Antibody Fv design against a bacterial DUF433 domain-containing protein

The target was a bacterial DUF433 domain-containing protein, with this sequence: MRTARQTYRTSYPHIIKVDGVCGGQAIIKGTRIAVWHLVGYYYRVGMSVEDIVAEWGYLTPAQVFSALAYYHDHKAEIDAVREQNSYEHWQQEYAHAA

The starting Fv, numbered sequentially along each chain: VH: QVQLVQSGAEVKKPGSSVKVSCKASGGFLSKFSISWVRQAPGQGLEWMGWIRPDSGKTNYAQKFQGRVIITADESSNTAYMELNSLKSEDTAVYYCAKFSRFPPLLDEDDDNYDPDIWGQGTMVTVSS VL: DIVLTQTPLSLPVSLGDQASISCRSSQSNYELSPYIQQHWYLQKPGQSPKLLIYKAEYRASGVPDRFSGSGSGTDFTLKISRVEAEDLGVYFCSQYFAFLSTTFGAGTKLELK

In silico complex, binder last:
């Protein structure tokens, strides 16, 4: 019998956490897209909401705005994840780890 | 499943213009960013710019700014690249391409991605 | 502008040899790293380029396991464990900086001695 994954709702209908998906980080419901990554596209790269929607093709503006809104209510959480993942990405995603 | 089919080879005089077409089949052009890349004989790949056909938004490489115009016509499912004021140095194969987009940093067990799709290339020869 | 420097520009080999190709990126800011993807393409004579390795290390569909990619920071490497005749051609590294731009290296020609 397969164990169901635990889902954790947030105050944002489009934003959830799922055990085993992106390390349990805040994601857009029904996707593998983490909030911290969208926040970086918006604030670090300078993509508009329209640009982000076009890049992924299956996101709605409501989903993207929900991620940005979640960020502003949970900055400490999302900034910590972003900084850790940016550093790890630099060191590890481009290398075969030993 | 999506294919990009380009217009045929062209021979042009210096100072003239060329407009290469890139027609999508098996899918809608409006769902993709389309890039244009050229390759002079014996040389490497040189990105020229892209268009998002749904909005008409473009971005051009600085080298081609002012000489290249990239457009799209949703009704014909076709993108176009026009290069003006041609010189002999513009002799090249011109490709249109839809580059793959890959997920952000997510769990690694999903290798489902849209493939990279390149047109067959259009040879443009600029000679006196 | 990102500049990609490939070495060597020409790599003569015998079939069965190992081959190694380097790509160095001028982009060194780790905070931008998650939004920049490094790829490898192979172009065979008379053909358009084909995606070979994406996100530095993942083989594209249908690419044999004798191809491997690696890299960290600014330095990226493509290796072929045993070169076969079908592997001959020009290898390009690339970096995609989120919807903004794409950059290609100058290419490395893998050719028979």
């Amino acid at each position: 019998m397969r164990t169901a994954r635990q889902t954790y709702r947030t105050s944002y209908p489009h934003i959830i956490k799922v055990d085993g998906v992106c390390g349990g980080q805040a994601i857009i419901k029904g996707t593998r897209i983490a909030v911290w990554h969208l926040v970086g596209y918006y604030y670090r790269v300078g993509m508009s909401v329209e640009d982000i929607v076009a890049e992924w093709g299956y996101l709605t503006p409501a989903q993207v705005f929900s991620a940005l809104a979640y960020y502003h209510d949970h900055k400490a959480e999302i900034d910590a994840v972003r900084e850790q993942n940016s550093y790890e990405h630099w060191q590890q995603e481009y290398a075969h780890a030993a | 499943q999506v294919q990009l089919v380009q217009s045929g080879a062209e021979v042009k005089k210096p100072g003239s213009s060329v407009k290469v077409s890139c027609k999508a089949s098996g899918g809608f052009l409006s769902k993709f960013s389309i890039s244009w890349v050229r390759q002079a004989p014996g040389q490497g790949l040189e990105w020229m710019g892209w268009i998002r056909p749904d909005s008409g938004k473009t971005n051009y490489a600085q080298k081609f700014q002012g000489r290249v115009i990239i457009t799209a016509d949703e009704s014909s499912n076709t993108a176009y690249m026009e290069l003006n004021s041609l010189k002999s140095e513009d002799t090249a194969v011109y490709y249109c391409a839809k580059f793959s987009r890959f997920p952000p940093l997510l769990d690694e067990d999903d290798d489902n991605y849209d493939p990279d799709i390149w047109g067959q290339g259009t040879m443009v020869t600029v000679s006196s | 502008d990102i500049v990609l420097t490939q070495t060597p520009l020409s790599l003569p080999v015998s079939l069965g040899d190992q081959a190694s190709i380097s790509c160095r990126s001028s982009q060194s800011n780790y905070e931008l790293s998650p939004y920049i993807q490094q790829h490898w393409y192979l172009q065979k004579p008379g053909q358009s380029p084909k995606l070979l390795i994406y996100k530095a290390e993942y083989r594209a569909s249908g690419v044999p396991d004798r191809f491997s990619g690696s890299g960290s920071g600014t330095d990226f490497t493509l290796k072929i464990s045993r070169v076969e005749a079908e592997d001959l051609g020009v290898y390009f590294c690339s970096q995609y900086f989120a919807f903004l731009s794409t950059t290609f290296g100058a290419g490395t020609k893998l050719e028979l001695k």

Every structure and effect described here was predicted, and none came from a binding measurement.

The first trial put tryptophan in place of light Leu100, in CDR-L3, and ranked lower than the starting design. Leucine had only grazed target Val45, and tryptophan rested against it more fully. However, the Fv settled differently, bringing heavy Leu106 against target Tyr58 and breaking the hydrogen bond from light Ser33 to target His89. The larger ring may have cost more through that movement than it gained locally.

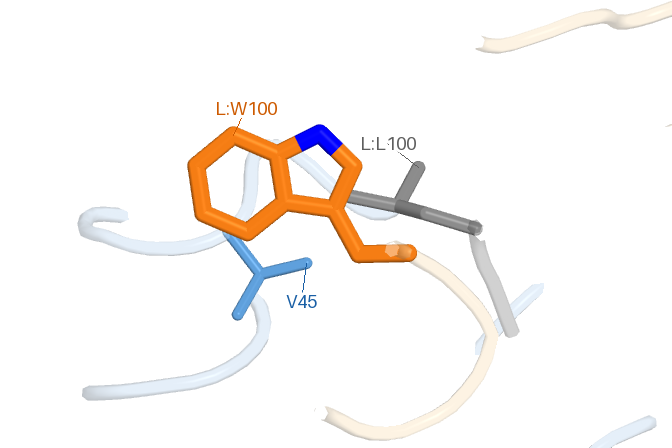
Tryptophan in place of light Leu100 near target Val45, with the old side chain gray, the new one orange and target residues blue. Only one of the repeated predictions is pictured each time, with dashes for its possible hydrogen bonds; the text goes by what most predictions agree on, which may be fewer bonds.

Isoleucine in place of heavy Phe102 (CDR-H3), together with tyrosine in place of light Phe99 (CDR-L3), ranked about level with the start, which remained the working design. Isoleucine brushed target Trp56 as phenylalanine had, and tyrosine kept the contacts with target Met47 and Asp51. The added hydroxyl found no evident partner.

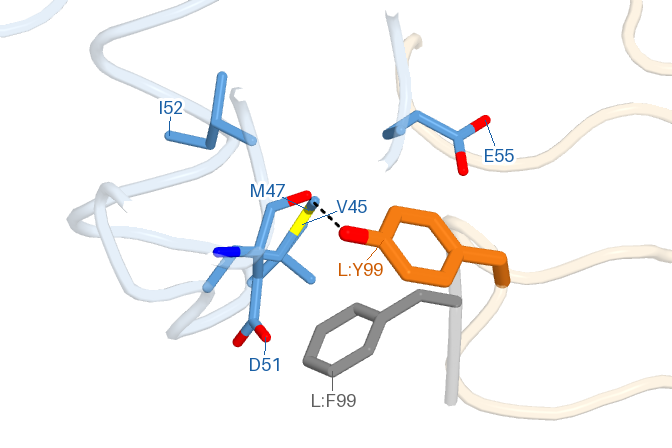
Tyrosine in place of light Phe99, with target Met47, Asp51 and Glu55.

A pair of CDR-L1 swaps, leucine in place of light Gln27 and phenylalanine in place of light Tyr35, was predicted to weaken binding. Position 27 stayed at the fringe of target Trp90. Phenylalanine kept tyrosine's contacts with target His37, Gly40, Tyr41 and Val45 and added Trp36. The Fv moved, though, and light Tyr30, Ser33 and Pro34 lost their respective contacts with target Tyr87, His89 and Ser86. Either swap could have been responsible.

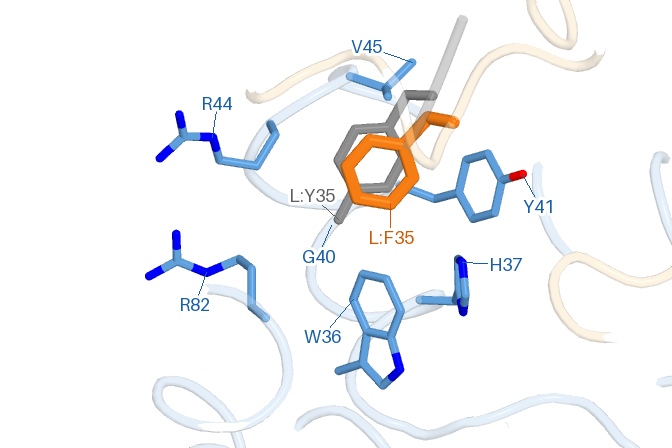
Phenylalanine in place of light Tyr35, with target Trp36, His37, Gly40, Tyr41 and Val45.

With serine in place of light Glu57 (CDR-L2) and asparagine in place of light Phe99, the score was essentially unchanged, and neither swap was kept. Serine gave up a faint contact with target Gln92. Asparagine left target Met47 and Asp51 and just reached Glu55. Elsewhere, heavy Asp107 gained a salt bridge to target Arg32, while CDR-L1 lost contacts with target Ser86 and Tyr87. The ring at position 99 therefore seemed dispensable, though gains and losses may have cancelled.

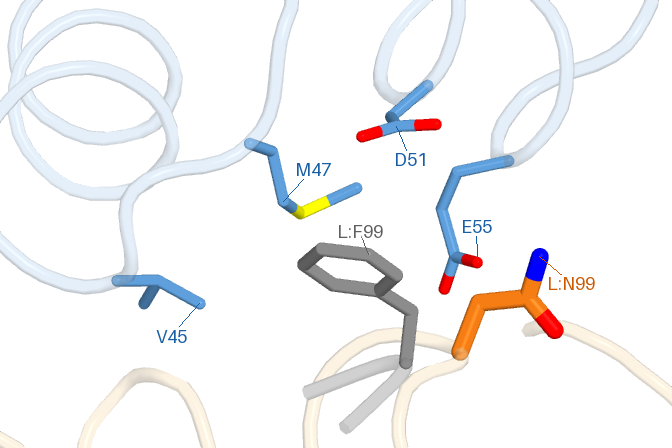
Asparagine in place of light Phe99, with target Met47, Asp51 and Glu55.

Isoleucine in place of heavy Asp107 (CDR-H3), combined with tyrosine in place of light Asn29 (CDR-L1), was inferior by the score. Aspartate had lain against target Val21 and hydrogen-bonded to the backbone of Cys22. Isoleucine touched Cys22, but its hydrocarbon side chain could not make that bond. Tyrosine lost asparagine's slight contact with target Trp90, and the light Ser33 bond to target His89 also disappeared. The effects of the two swaps could not be separated.

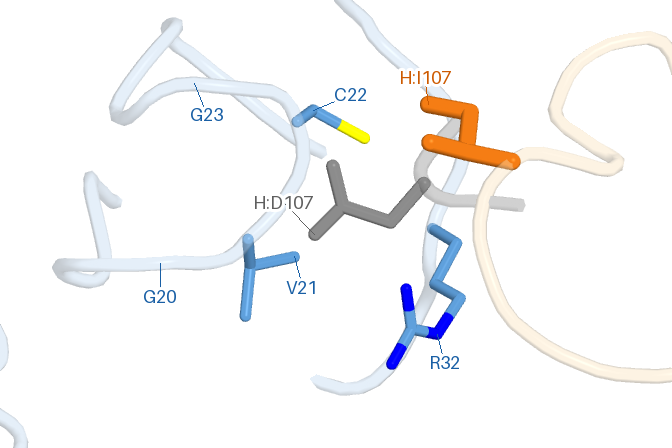
Isoleucine in place of heavy Asp107, with target Val21, Cys22 and Arg32.

Leucine in place of heavy Arg52, in CDR-H2, was predicted to diminish binding sharply. Arginine had formed a salt bridge with target Asp51 and leaned on Ala54, and leucine kept only the Ala54 contact. The Fv also changed position, and light Ser33 lost its bond to target His89. This acidic part of the target probably needed a positive partner, which leucine could not supply.

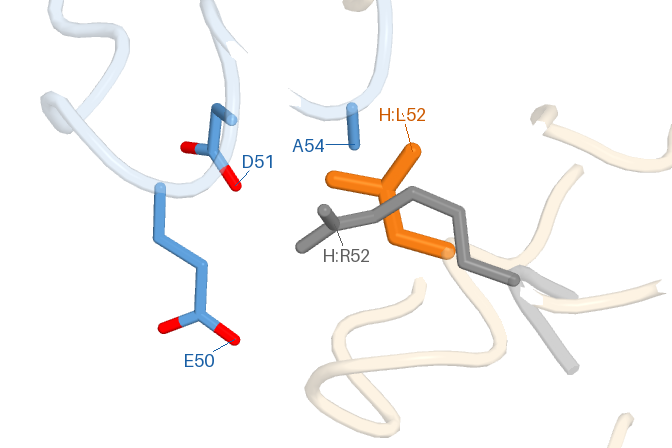
Leucine in place of heavy Arg52, with target Glu50, Asp51 and Ala54.

Leucine in place of heavy Pro104, in CDR-H3, was predicted to strengthen binding, and this variant became the working design. Proline had sat against target His37 and Trp56. Leucine kept Trp56 and traded His37 for Ile33 and Tyr41, suggesting that a longer nonpolar side chain filled this hydrophobic, aromatic patch better. Heavy Leu106 also gained contact with target Trp36, and light Tyr30 with target Glu83.

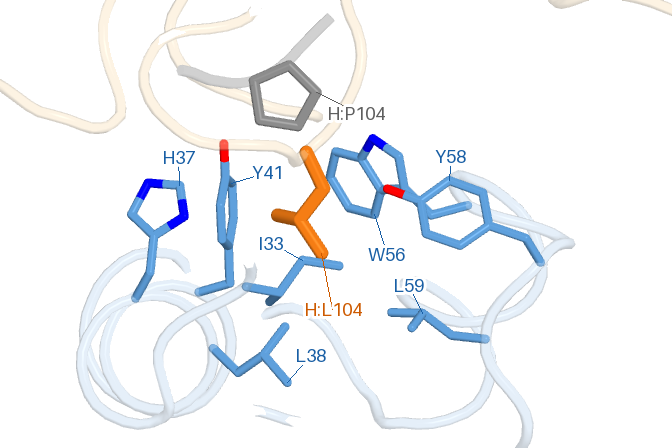
Leucine in place of heavy Pro104, with target Ile33, His37, Tyr41 and Trp56.

Leucine in place of light Pro34, in CDR-L1, ranked far lower than the new working design. Proline had nestled against target Trp36, Ser86 and His89, and leucine no longer met Trp36. The Fv was displaced, separating heavy Leu106 from target Trp36 and light Tyr30 from target Glu83. Proline's compact, rigid ring may have held the loop in a shape that suited its neighbours.

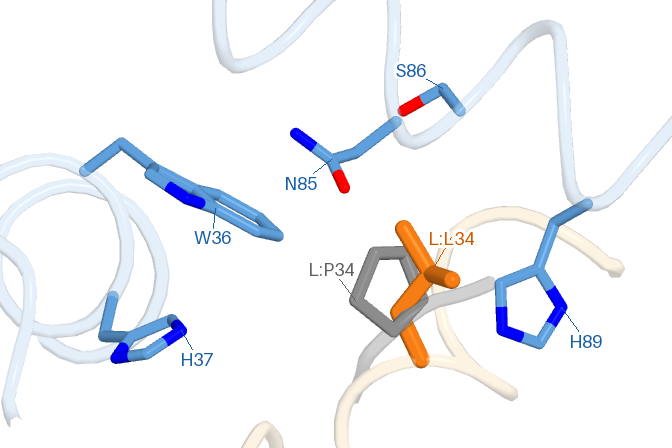
Leucine in place of light Pro34, with target Trp36, His37, Ser86 and His89.

The next trial placed isoleucine in place of heavy Ser55 (CDR-H2) and leucine in place of light Phe99, and was superior by the score. Both swaps joined heavy Leu104 in the working design. Serine had made no consistent contact, whereas isoleucine reached target Glu50, presumably along the nonpolar part of its side chain. Leucine kept target Met47 and Asp51 but let go of Glu55, and heavy Leu104 now touched target His37. Neither swap was tested alone, so the gain belonged to the pair.

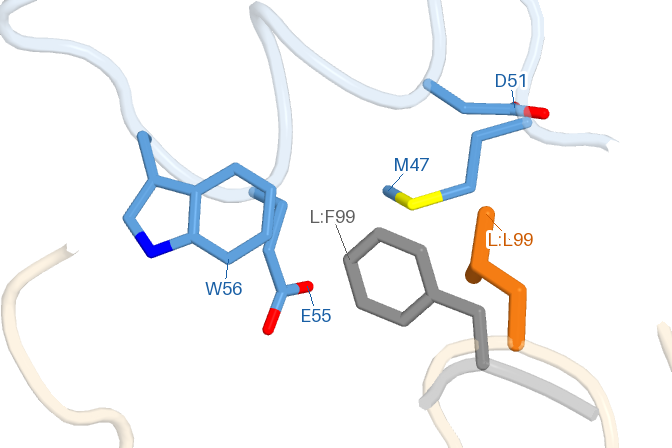
Leucine in place of light Phe99, with target Met47, Asp51 and Glu55.

Lysine in place of light Glu31 (CDR-L1), along with aspartate in place of light Glu57, was predicted to weaken binding greatly. In the working design, Glu31 lay near the similarly charged target Glu83, and Glu57 rested on target Tyr94. Lysine might have relieved that repulsion, although it could also have been repelled by target Arg44, Glu31's salt-bridge partner at the start. The variant could not be placed reliably on the target, so the cause stayed uncertain.

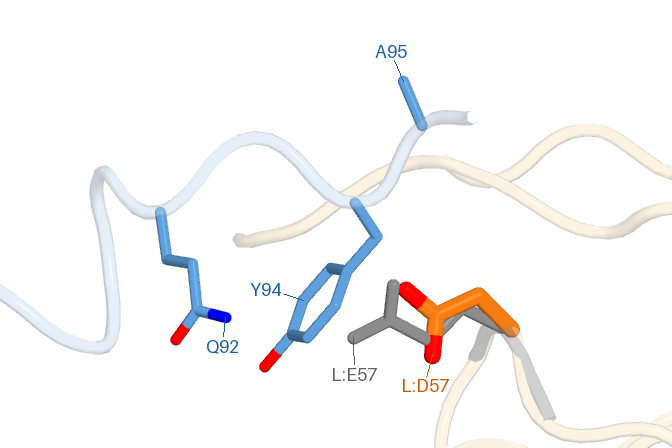
Aspartate in place of light Glu57, overlaid on the earlier pose, with target Gln92, Tyr94 and Ala95.

Isoleucine in place of light Ala98, in CDR-L3, was far inferior by the score. Alanine had made light contact with target Tyr41, Val45 and Met47, and the variant gave no trustworthy arrangement of the complex. One plausible reading was that this spot had room for a methyl group but not for a branched side chain.

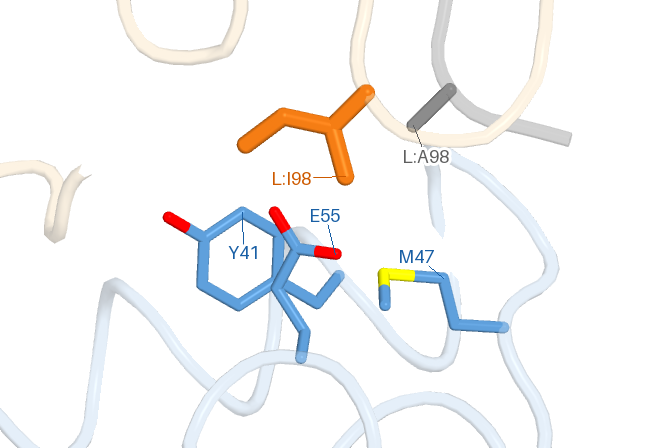
Isoleucine in place of light Ala98, with target Tyr41, Met47 and Glu55.

With proline in place of light Tyr30, in CDR-L1, predicted binding was much diminished. Tyrosine had stretched across target Glu83, Ser86, Tyr87 and Trp90 and hydrogen-bonded to Glu83. Proline kept Ser86 and Trp90 and made a backbone hydrogen bond to Ser86, but lost Glu83 and Tyr87. Light Ser33 also parted from target His89 and Trp90. This helical surface appeared to favor a broad ring with a polar tip.

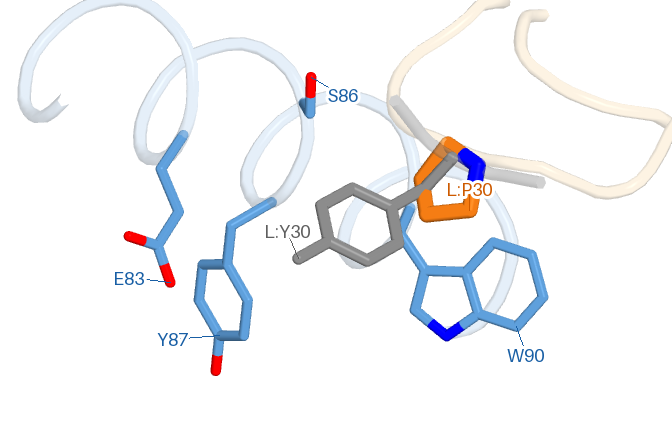
Proline in place of light Tyr30, with target Glu83, Ser86, Tyr87 and Trp90.

Leucine in place of light Pro34 was tried again, on the updated working design, and ranked far lower. This time leucine retained proline's contacts with target Trp36, Ser86 and His89, and the backbone hydrogen bond to His37. Light Tyr30 nevertheless lost target Glu83 and Tyr87, despite some new contacts in CDR-L3. The loss of Glu83 in both trials suggested that proline helped to position Tyr30.

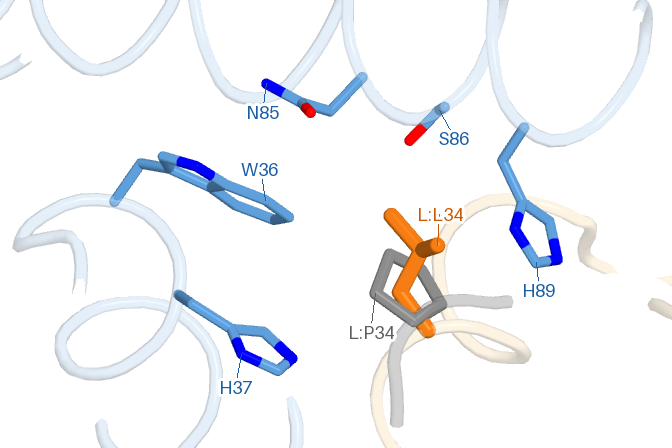
Leucine in place of light Pro34, with target Trp36, His37, Ser86 and His89.

Asparagine in place of light Glu31 was predicted to weaken binding markedly. It removed the negative charge near target Glu83 and both touched and hydrogen-bonded to target Arg44, so the local contacts did not explain the result. Farther away, light Pro34 lost target Ser86, and light Ala56 and Glu57 lost target Tyr94, which may have outweighed the new bond.

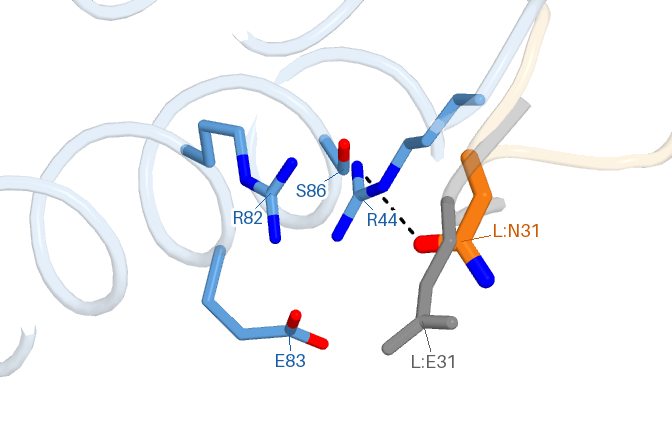
Asparagine in place of light Glu31, with target Arg44, Arg82, Glu83 and Ser86.

Glutamate in place of heavy Arg101 (CDR-H3), paired with proline in place of light Leu100, ranked much lower. Arginine had formed a salt bridge with target Glu55 and a hydrogen bond to the backbone of Ala54, while leucine only skimmed target Val45. No dependable model of the complex emerged. Setting an acid against Glu55 was a likely cause, but proline could also have distorted CDR-L3.

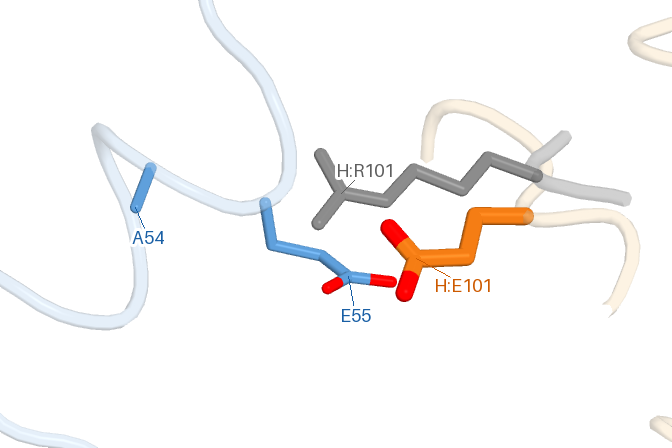
Glutamate in place of heavy Arg101, overlaid on the earlier pose, with target Ala54 and Glu55.

Tyrosine in place of light Phe97, in CDR-L3, was greatly inferior by the score. Phenylalanine had lain against target Val45, whereas tyrosine held no lasting contact. Hydrogen bonds from the heavy Phe102 backbone to target Trp56 and from light Tyr30 to target Glu83 also vanished. The extra hydroxyl may have been too polar or too bulky for this site.

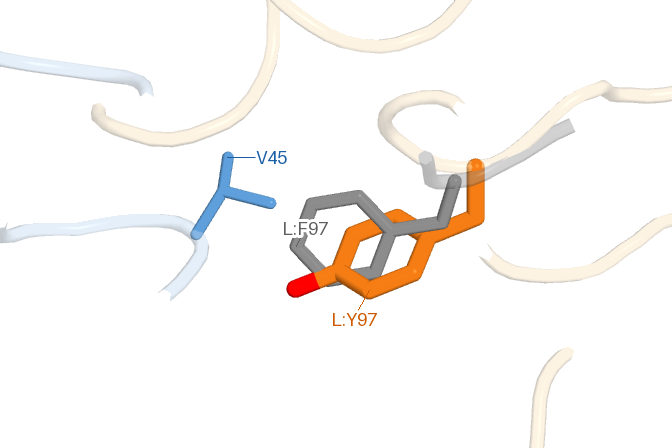
Tyrosine in place of light Phe97, with target Val45.

The best design overall carried heavy Ile55, heavy Leu104 and light Leu99. It ranked far higher than the start, and its interface was modelled with confidence. Its sequence was: VH: QVQLVQSGAEVKKPGSSVKVSCKASGGFLSKFSISWVRQAPGQGLEWMGWIRPDIGKTNYAQKFQGRVIITADESSNTAYMELNSLKSEDTAVYYCAKFSRFPLLLDEDDDNYDPDIWGQGTMVTVSS VL: DIVLTQTPLSLPVSLGDQASISCRSSQSNYELSPYIQQHWYLQKPGQSPKLLIYKAEYRASGVPDRFSGSGSGTDFTLKISRVEAEDLGVYFCSQYFALLSTTFGAGTKLELK

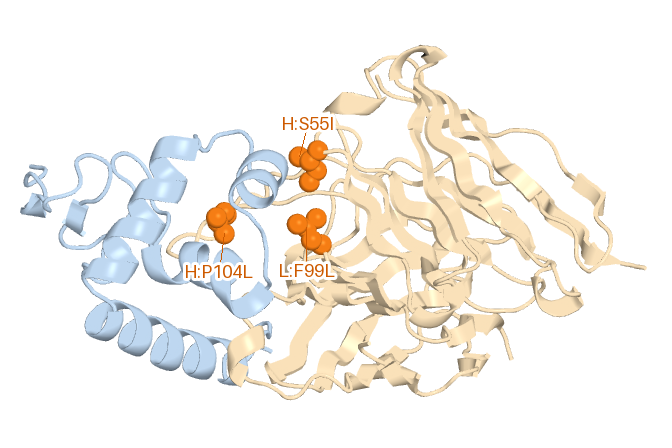
The whole final complex, with the target pale blue, the binder pale orange and the side chains that differ from the start as orange spheres.

The predictions favored a binder that combined nonpolar contacts with positive charges facing the target's acidic helix. Leucine at heavy 104 suited target Ile33, His37, Tyr41 and Trp56, and heavy Ile55 with light Leu99 helped as a pair, although light 99 appeared fairly tolerant. Heavy Lys57 and Arg101 formed salt bridges with target Asp51 and Glu55. Heavy Arg52 also seemed worth keeping, though its salt bridge was not evident in the final model.

On the light chain, the predictions favored an intact CDR-L1, with tyrosine at 30 along target Glu83 to Trp90, glutamate at 31 and a rigid proline at 34. Ser33 bonded to target His89, and Tyr35 covered target His37 to Val45. CDR-L3 did best with a nonpolar ring at 97 and a small side chain at 98, while CDR-L2 and the nearby framework met the target's tail around Tyr94. The changes to avoid were added bulk at light 34, 98 or 100, a hydroxyl at light 97 and loss of positive charge opposite target Asp51 and Glu55. A new local contact was a poor guide when established contacts elsewhere were lost.